Interviewer: The site includes a serine at the start of a helix, just after a glycine-proline turn. It belongs to our target, a Nitrosopumilus output domain-containing protein from a Thermoprotei archaeon, and the binder is a nanobody, numbered sequentially along its chain.

The target sequence is: MGLPTRARLVKEAVDEALSLFGPSVREVVYYHCEVKFGVKREEVVFRLGELMSCLEEIFSEASKVVERQILDRLSVKLKVDLKGRGLRELAEGLEELLASL

The starting nanobody is: QVQLQESGGGSVQAGGSLKLSCAASGRSFIILFMGWFRQAPGQDREFVATILRGGGTSYADSVKGRFTISRDNAKNTGYLQMNSLKPEDTAVYYCAALVLLSSGPLELLDYWGQGTQVTVSS

The predicted pose of the binder on its target:
């Protein structure tokens, strides 16, 4: 299973986590993040720090709930323990993590 | 429980204007965003516009410059001003809102209206 497949799992985890809050949430996050932060849907796997900034704008203090859902889905999909890490912290090491899987 | 009610749909000729409204009712909630989606027959539902609690807005490319989203927080109501309407804007328009319920453990809940028909004839 190569790097493109692992990046796909990260994107699926983000999609699934956002969808847990309802059909409108995923679409609003992706459109707003693209328009205001320049993060395209296919780029989100490589720009998790910018995604977190976008989530903070949309959800304010509730962004931590959304962040946790994304991290929980990522942990399941990638079979890694992400407890105690945020999306910004993960973004700093993501390429190395994906290469090691 | 929160309920959303759309109004303002109807039929207009191309080049015309309509203003849609979406009134939210219920108890003990905050609207984090309000948005509009549309669905034409035989097509997937598509994003139209959103407005955040802080006032930030985003629009689909197909409506930029023609549609304006706004909200009145005192009335818990969102609006979509649609100008320069084209036949391809014909669809059922759905209001959606992400709501933060303020009693007990906080949960983010997506709510939807029943839809309002917009028909634009050439």
């Amino acid at each position: 299973m190569g790097l493109p497949t692992r990046a796909r799992l990260v994107k699926e985890a983000v999609d699934e986590a956002l969808s847990l809050f309802g059909p409108s949430v995923r679409e609003v996050v992706y459109y707003h993040c693209e328009v205001k932060f320049g993060v395209k849907r296919e780029e989100v796997v490589f720009r998790l720090g910018e995604l977190m900034s976008c989530l903070e704008e949309i959800f304010s203090e509730a962004s931590k709930v959304v962040e946790r859902q994304i991290l929980d889905r990522l942990s399941v999909k990638l079979k890694v323990d992400l407890k105690g890490r945020g999306l910004r912290e993960l973004a700093e090491g993501l390429e190395e993590l994906l290469a090691s899987l | 429980q929160v309920q959303l009610q759309e109004s303002g749909g109807g039929s207009v000729q191309a080049g015309g204007s309509l203003k849609l409204s979406c009134a939210a009712s219920g108890r003990s909630f905050i609207i984090l965003f309000m948005g509009w989606f549309r669905q034409a027959p035989g097509q997937d539902r598509e994003f139209v516009a959103t407005i955040l609690r802080g006032g930030g807005t985003s629009y689909a490319d197909s409506v930029k410059g023609r549609f304006t989203i706004s909200r009145d927080n005192a009335k818990n109501t969102g609006y979509l001003q649609m100008n320069s309407l084209k036949p391809e804007d014909t669809a059922v328009y759905y209001c959606a809102a992400l709501v933060l319920l303020s009693s007990g453990p906080l949960e983010l809940l997506d709510y939807w209206g029943q839809g309002t028909q917009v028909t634009v004839s050439s």

What kind of evidence do we have?

Designer: None of these binders has been made or tested, so structures and binding effects alike are computed. Each mutant is compared with the baseline, the best design up to that point.

Interviewer: What does leucine 52 to aspartate, in the binder's CDR2, do to affinity?

Designer: It is predicted to reduce it sharply. Leu52 rests against the target's His32, Glu57 and Ile58, while the mutant has no reliable placement. Aspartate probably gives up hydrophobic packing and brings negative charge close to Glu57.

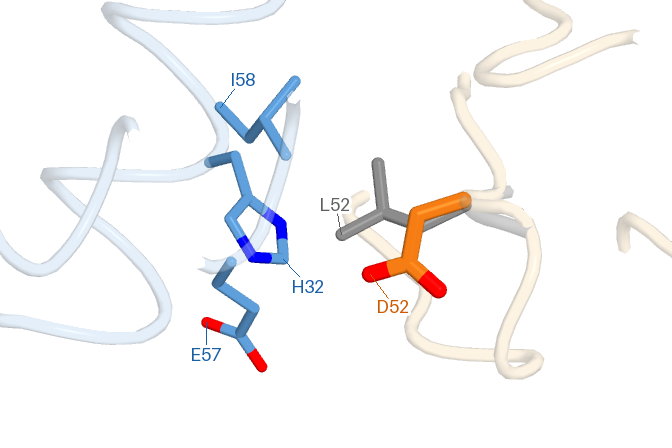
Leucine 52 (gray) to aspartate (orange), overlaid on the baseline pose, with the target's His32, Glu57 and Ile58 in blue. Dashes in these pictures mark polar contacts in a single prediction; the text counts only contacts that most of the models share.

Interviewer: How does threonine 57 to glutamate, also in CDR2, affect complex formation?

Designer: It is predicted to leave it about the same. Thr57 only grazes the target's His32 and Lys36. Glutamate makes a backbone hydrogen bond to Lys36, which apparently adds little. We keep threonine.

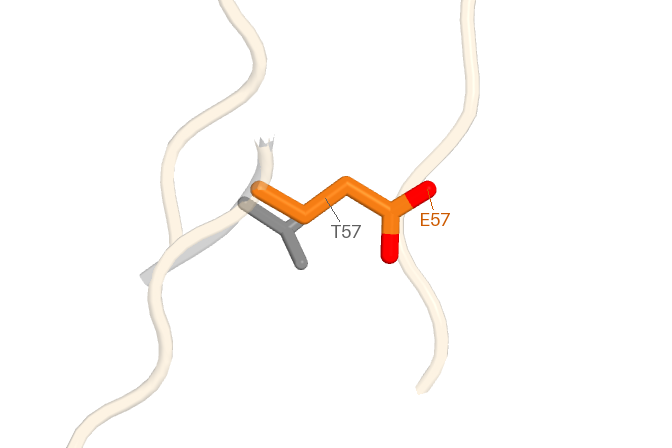
Threonine 57 to glutamate, with no target residue near enough to draw.

Interviewer: Sort arginine 53 to tyrosine, in the same loop: stronger binder, weaker binder or no change?

Designer: Weaker, by prediction. Arg53 hydrogen-bonds to the target's Ser60 and forms a salt bridge with Glu61. Tyrosine, which is uncharged, holds no lasting contact with either.

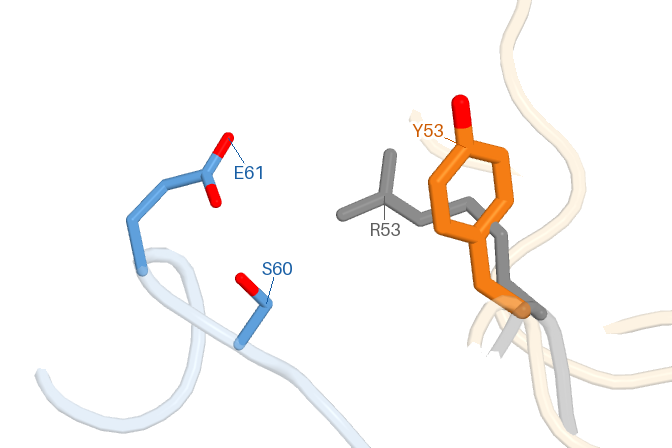
Arginine 53 to tyrosine, beside the target's Ser60 and Glu61.

Interviewer: What does arginine 53 to asparagine do to affinity?

Designer: The prediction is that it falls. The links to Ser60 and Glu61 disappear, and nothing steady replaces them. Asparagine can donate hydrogen bonds, but it presumably lacks the reach and charge needed here.

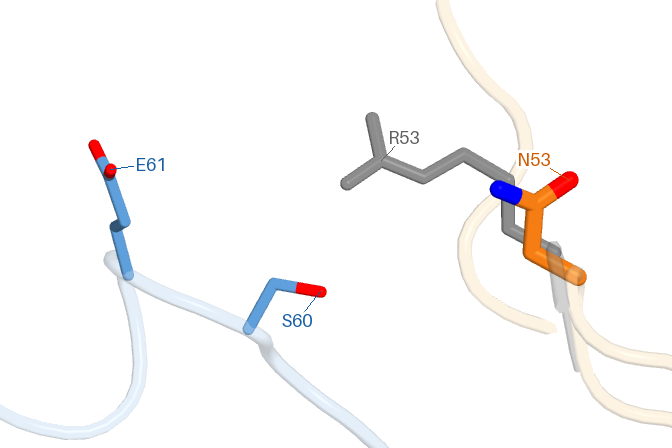
Arginine 53 to asparagine, with the target's Ser60 and Glu61.

Interviewer: Predict the effect of phenylalanine 33 to histidine, in CDR1, on complex formation.

Designer: It is predicted to be strongly disfavoured. Phe33 lies against the target's Ser24, Val25, Val28 and Ile58, a mostly hydrophobic patch. With histidine, no convincing complex emerges. Its smaller, more polar ring probably covers that patch poorly.

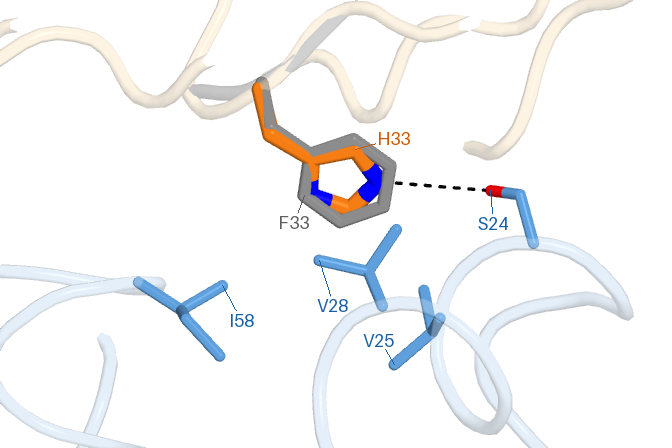
Phenylalanine 33 to histidine, near the target's Ser24, Val25, Val28 and Ile58.

Interviewer: Is arginine 53 to glycine stronger, weaker or unchanged?

Designer: A weaker binder is expected. Without a side chain, the position loses its hold on Ser60 and Glu61. Since glycine adds no bulk, the substitutions here seem to suffer from losing arginine's interactions more than from crowding.

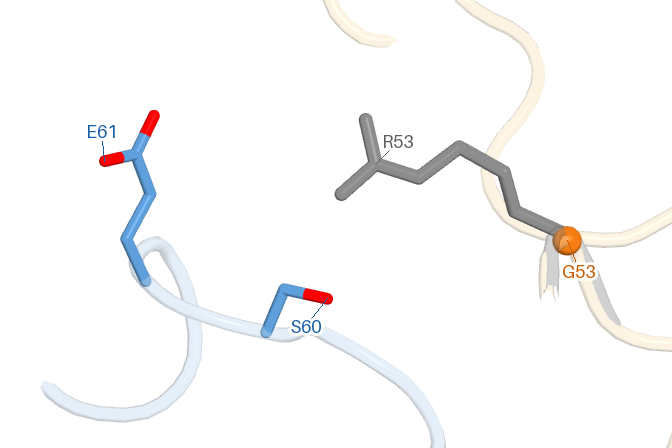
Arginine 53 to glycine, alongside the target's Ser60 and Glu61.

Interviewer: What happens to affinity with aspartate 110 to glutamine, in CDR3?

Designer: Predicted affinity drops steeply. Asp110 hydrogen-bonds to the side chain and backbone of the target's Ser24, touches Gly22, and pairs backbone to backbone with Phe21. The mutant's position on the target is uncertain. The start of a helix exposes backbone NH groups and a partial positive charge, which probably suit a short carboxylate better than a longer, neutral amide.

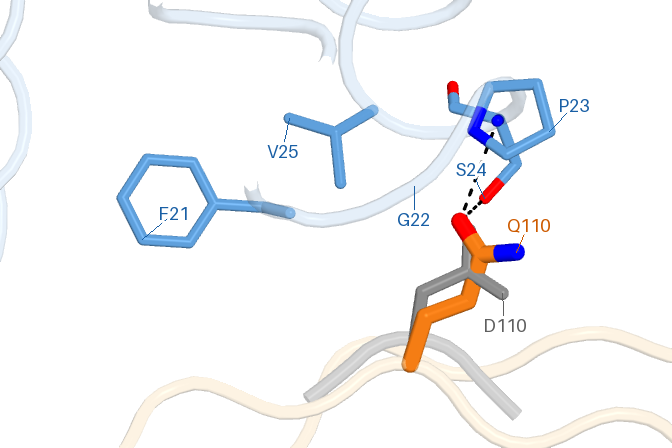
Aspartate 110 to glutamine, with the target's Phe21 through Val25.

Interviewer: How does phenylalanine 33 to tyrosine affect complex formation?

Designer: It is predicted to be favoured. The ring still lies on Val25, Val28 and Ile58, and the residue now hydrogen-bonds to Ser24 and the backbone of Val25. The binder's Leu98 loses its contact with Val25, but the added hydroxyl seems worth it, satisfying polar groups without giving up the ring. This mutant becomes the baseline.

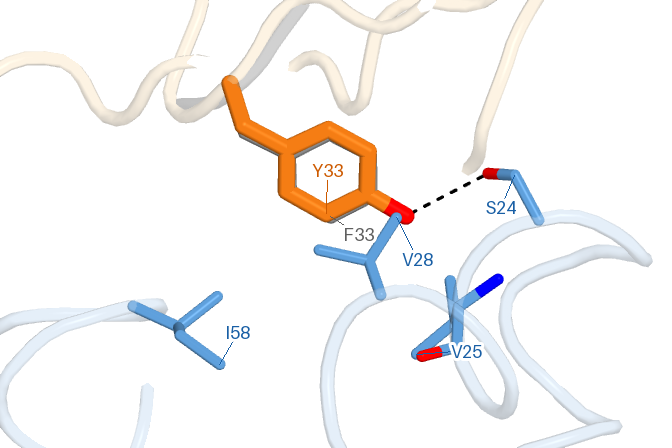
Phenylalanine 33 to tyrosine, among the target's Ser24, Val25, Val28 and Ile58.

Interviewer: Which bin does aspartate 110 to tyrosine fall into?

Designer: Much weaker, as modelled. Aspartate's hydrogen bonds at Ser24 and Phe21 give way to a complex with no dependable arrangement. A bulky, neutral ring is probably a poor substitute for a carboxylate at the helix tip.

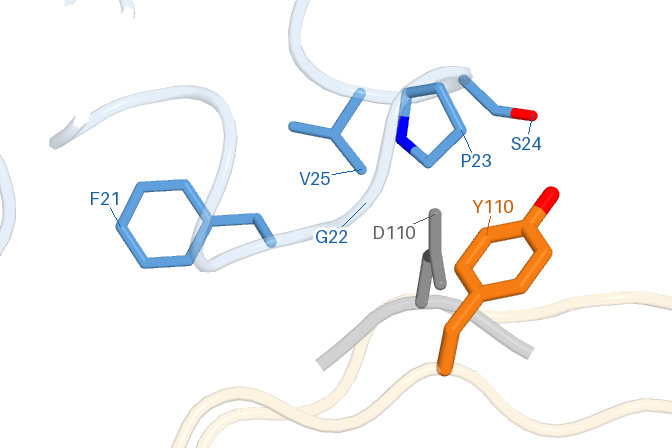
Aspartate 110 to tyrosine, beside the target's Phe21 through Val25.

Interviewer: What does leucine 52 to alanine do to affinity?

Designer: It greatly lowers predicted affinity, and the binder finds no settled position. Alanine adds no charge, so repulsion cannot be the whole story at this site. Both replacements suggest that leucine's hydrophobic bulk is needed against His32, Glu57 and Ile58.

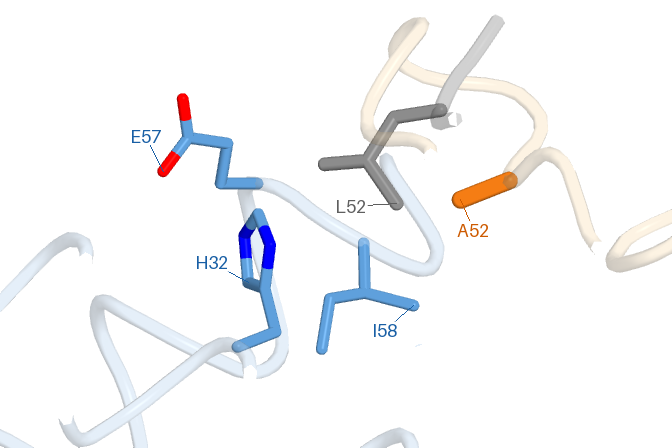
Leucine 52 to alanine, with the target's His32, Glu57 and Ile58.

Interviewer: What is the effect of threonine 57 to aspartate on complex formation?

Designer: Essentially none is predicted. In this baseline Thr57 only brushes the target's Val35, and aspartate does likewise. The binder's neighbouring Ser58 gains contact with Val35, to no clear benefit. Position 57 looks peripheral, and threonine stays.

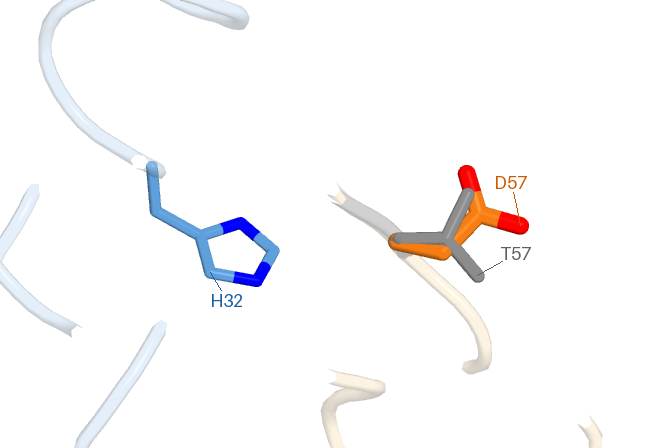
Threonine 57 to aspartate, near the target's His32.

Interviewer: How would you sort aspartate 110 to threonine?

Designer: As a far weaker predicted binder. The network around Ser24 is replaced by an uncertain docking geometry. Threonine is small and can form hydrogen bonds, so those properties alone appear insufficient. All the replacements here lack the carboxylate, although that does not separate its charge from its shape.

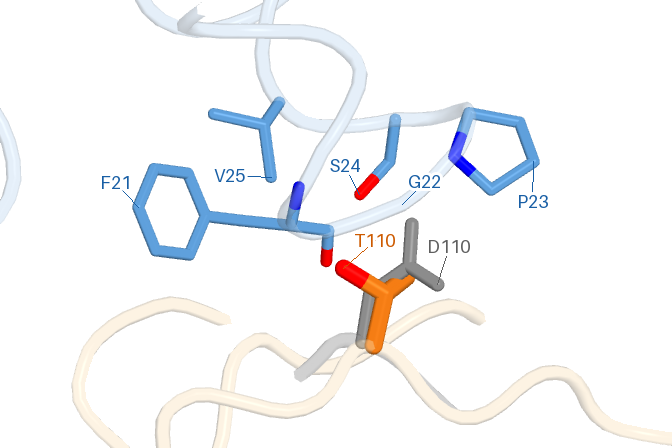
Aspartate 110 to threonine, overlaid on the baseline pose, with the target's Phe21 through Val25.

Interviewer: What does serine 58 to alanine, in CDR2, do to affinity?

Designer: It is predicted to raise it. Ser58 hydrogen-bonds to the target's His32 in the starting design, but in this baseline it only leans on Tyr31. Alanine packs against both, and the binder's Thr50 gains a hydrogen bond to His32. A methyl group may suit those rings better than a hydroxyl with no partner on the target.

Other contacts shift too, so the cause is not certain. The binder's Phe47 reaches Glu27, and Leu98 regains Val25 as Tyr33 loses it. The target's Phe21 loses its contact with Leu109 and its backbone bond with Asp110. Ala58 joins Tyr33 in the baseline.

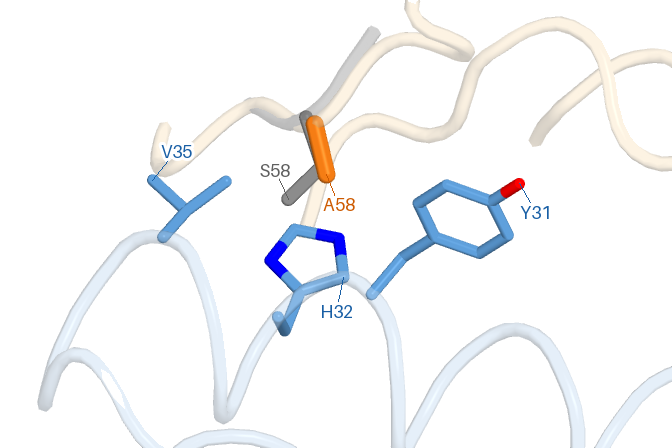
Serine 58 to alanine, beside the target's Tyr31, His32 and Val35.

Interviewer: Predict what leucine 100 to glutamine, in CDR3, does to complex formation.

Designer: It is expected to be roughly unaffected. Leu100 lies against the target's Glu61, whereas glutamine just skims Ala62. Elsewhere in the binder, Arg53 loses its links to Ser60 and Glu61, Tyr33 takes over Val25 from Leu98, and Leu106 picks up Val65. The contacts do not explain why losing the salt bridge costs so little here. Leucine is retained.

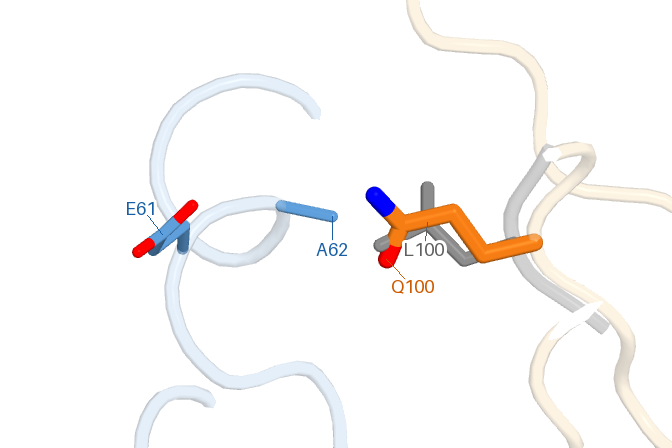
Leucine 100 to glutamine, with the target's Glu61 and Ala62.

Interviewer: Stronger, weaker or no change for arginine 53 to glutamate?

Designer: Much weaker, according to the prediction. The bonds to Ser60 and Glu61 go, leaving no stable contact. The penalty is larger than for the neutral replacements in their earlier background, plausibly because a negative charge now faces Glu61.

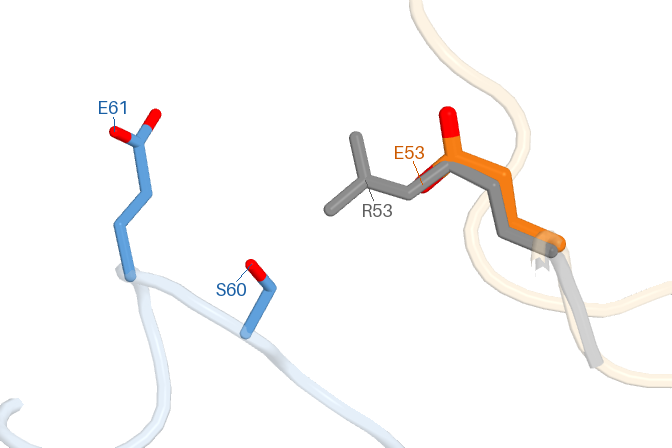
Arginine 53 to glutamate, near the target's Ser60 and Glu61.

Interviewer: And what does tyrosine 33 to glutamine do to affinity?

Designer: A large reduction is predicted. Tyr33 hydrogen-bonds to Ser24 and covers Val28 and Ile58, while the glutamine mutant cannot be placed with confidence. As with histidine, polar groups apparently cannot make up for losing the six-membered aromatic ring.

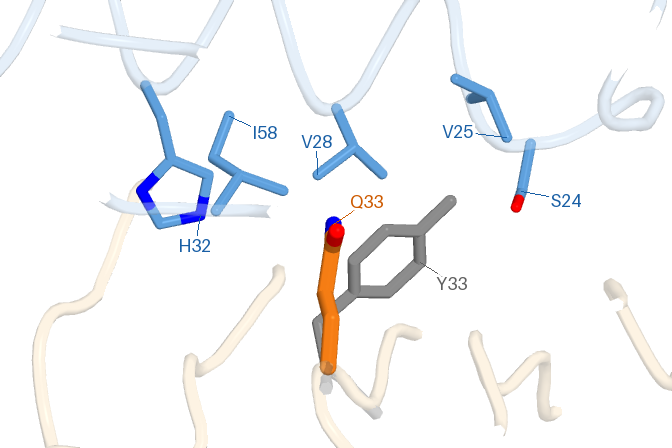
Tyrosine 33 to glutamine, overlaid on the baseline pose, with the target's Ser24, Val25, Val28, His32 and Ile58.

Interviewer: Which design comes out best overall?

Designer: The one combining phenylalanine 33 to tyrosine with serine 58 to alanine. It is predicted to bind far better than the starting nanobody, with a confidently modelled interface.

Its sequence is: QVQLQESGGGSVQAGGSLKLSCAASGRSFIILYMGWFRQAPGQDREFVATILRGGGTAYADSVKGRFTISRDNAKNTGYLQMNSLKPEDTAVYYCAALVLLSSGPLELLDYWGQGTQVTVSS

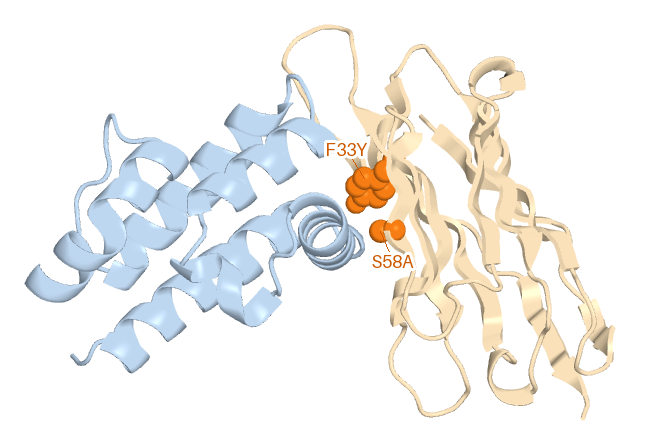
The final complex, with the target pale blue, the binder pale orange and the side chains that differ from the start as orange spheres.

Interviewer: So what does this target want from a binder?

Designer: The predictions favour aspartate at binder position 110, meeting the helix start at the target's Ser24, and an aromatic ring at 33 over Val28 and Ile58, preferably tyrosine, which also bonds to Ser24. They favour leucine's bulk at 52 against His32, Glu57 and Ile58, arginine at 53 reaching Ser60 and Glu61, and a small nonpolar residue at 58 beside Tyr31 and His32.

Around these, the binder's Phe37, Phe47 and Trp112 cover the surface from Pro23 to Tyr31, while Leu32, Leu98 and Leu108 gather on Phe59, though no mutation probes their importance. Positions 57 and 100 tolerate the polar changes examined, without gain. The predictions argue against shortening or charging Leu52, replacing the ring at 33 with a smaller polar group, giving up the carboxylate at 110, or removing the positive charge at 53, especially by reversing it.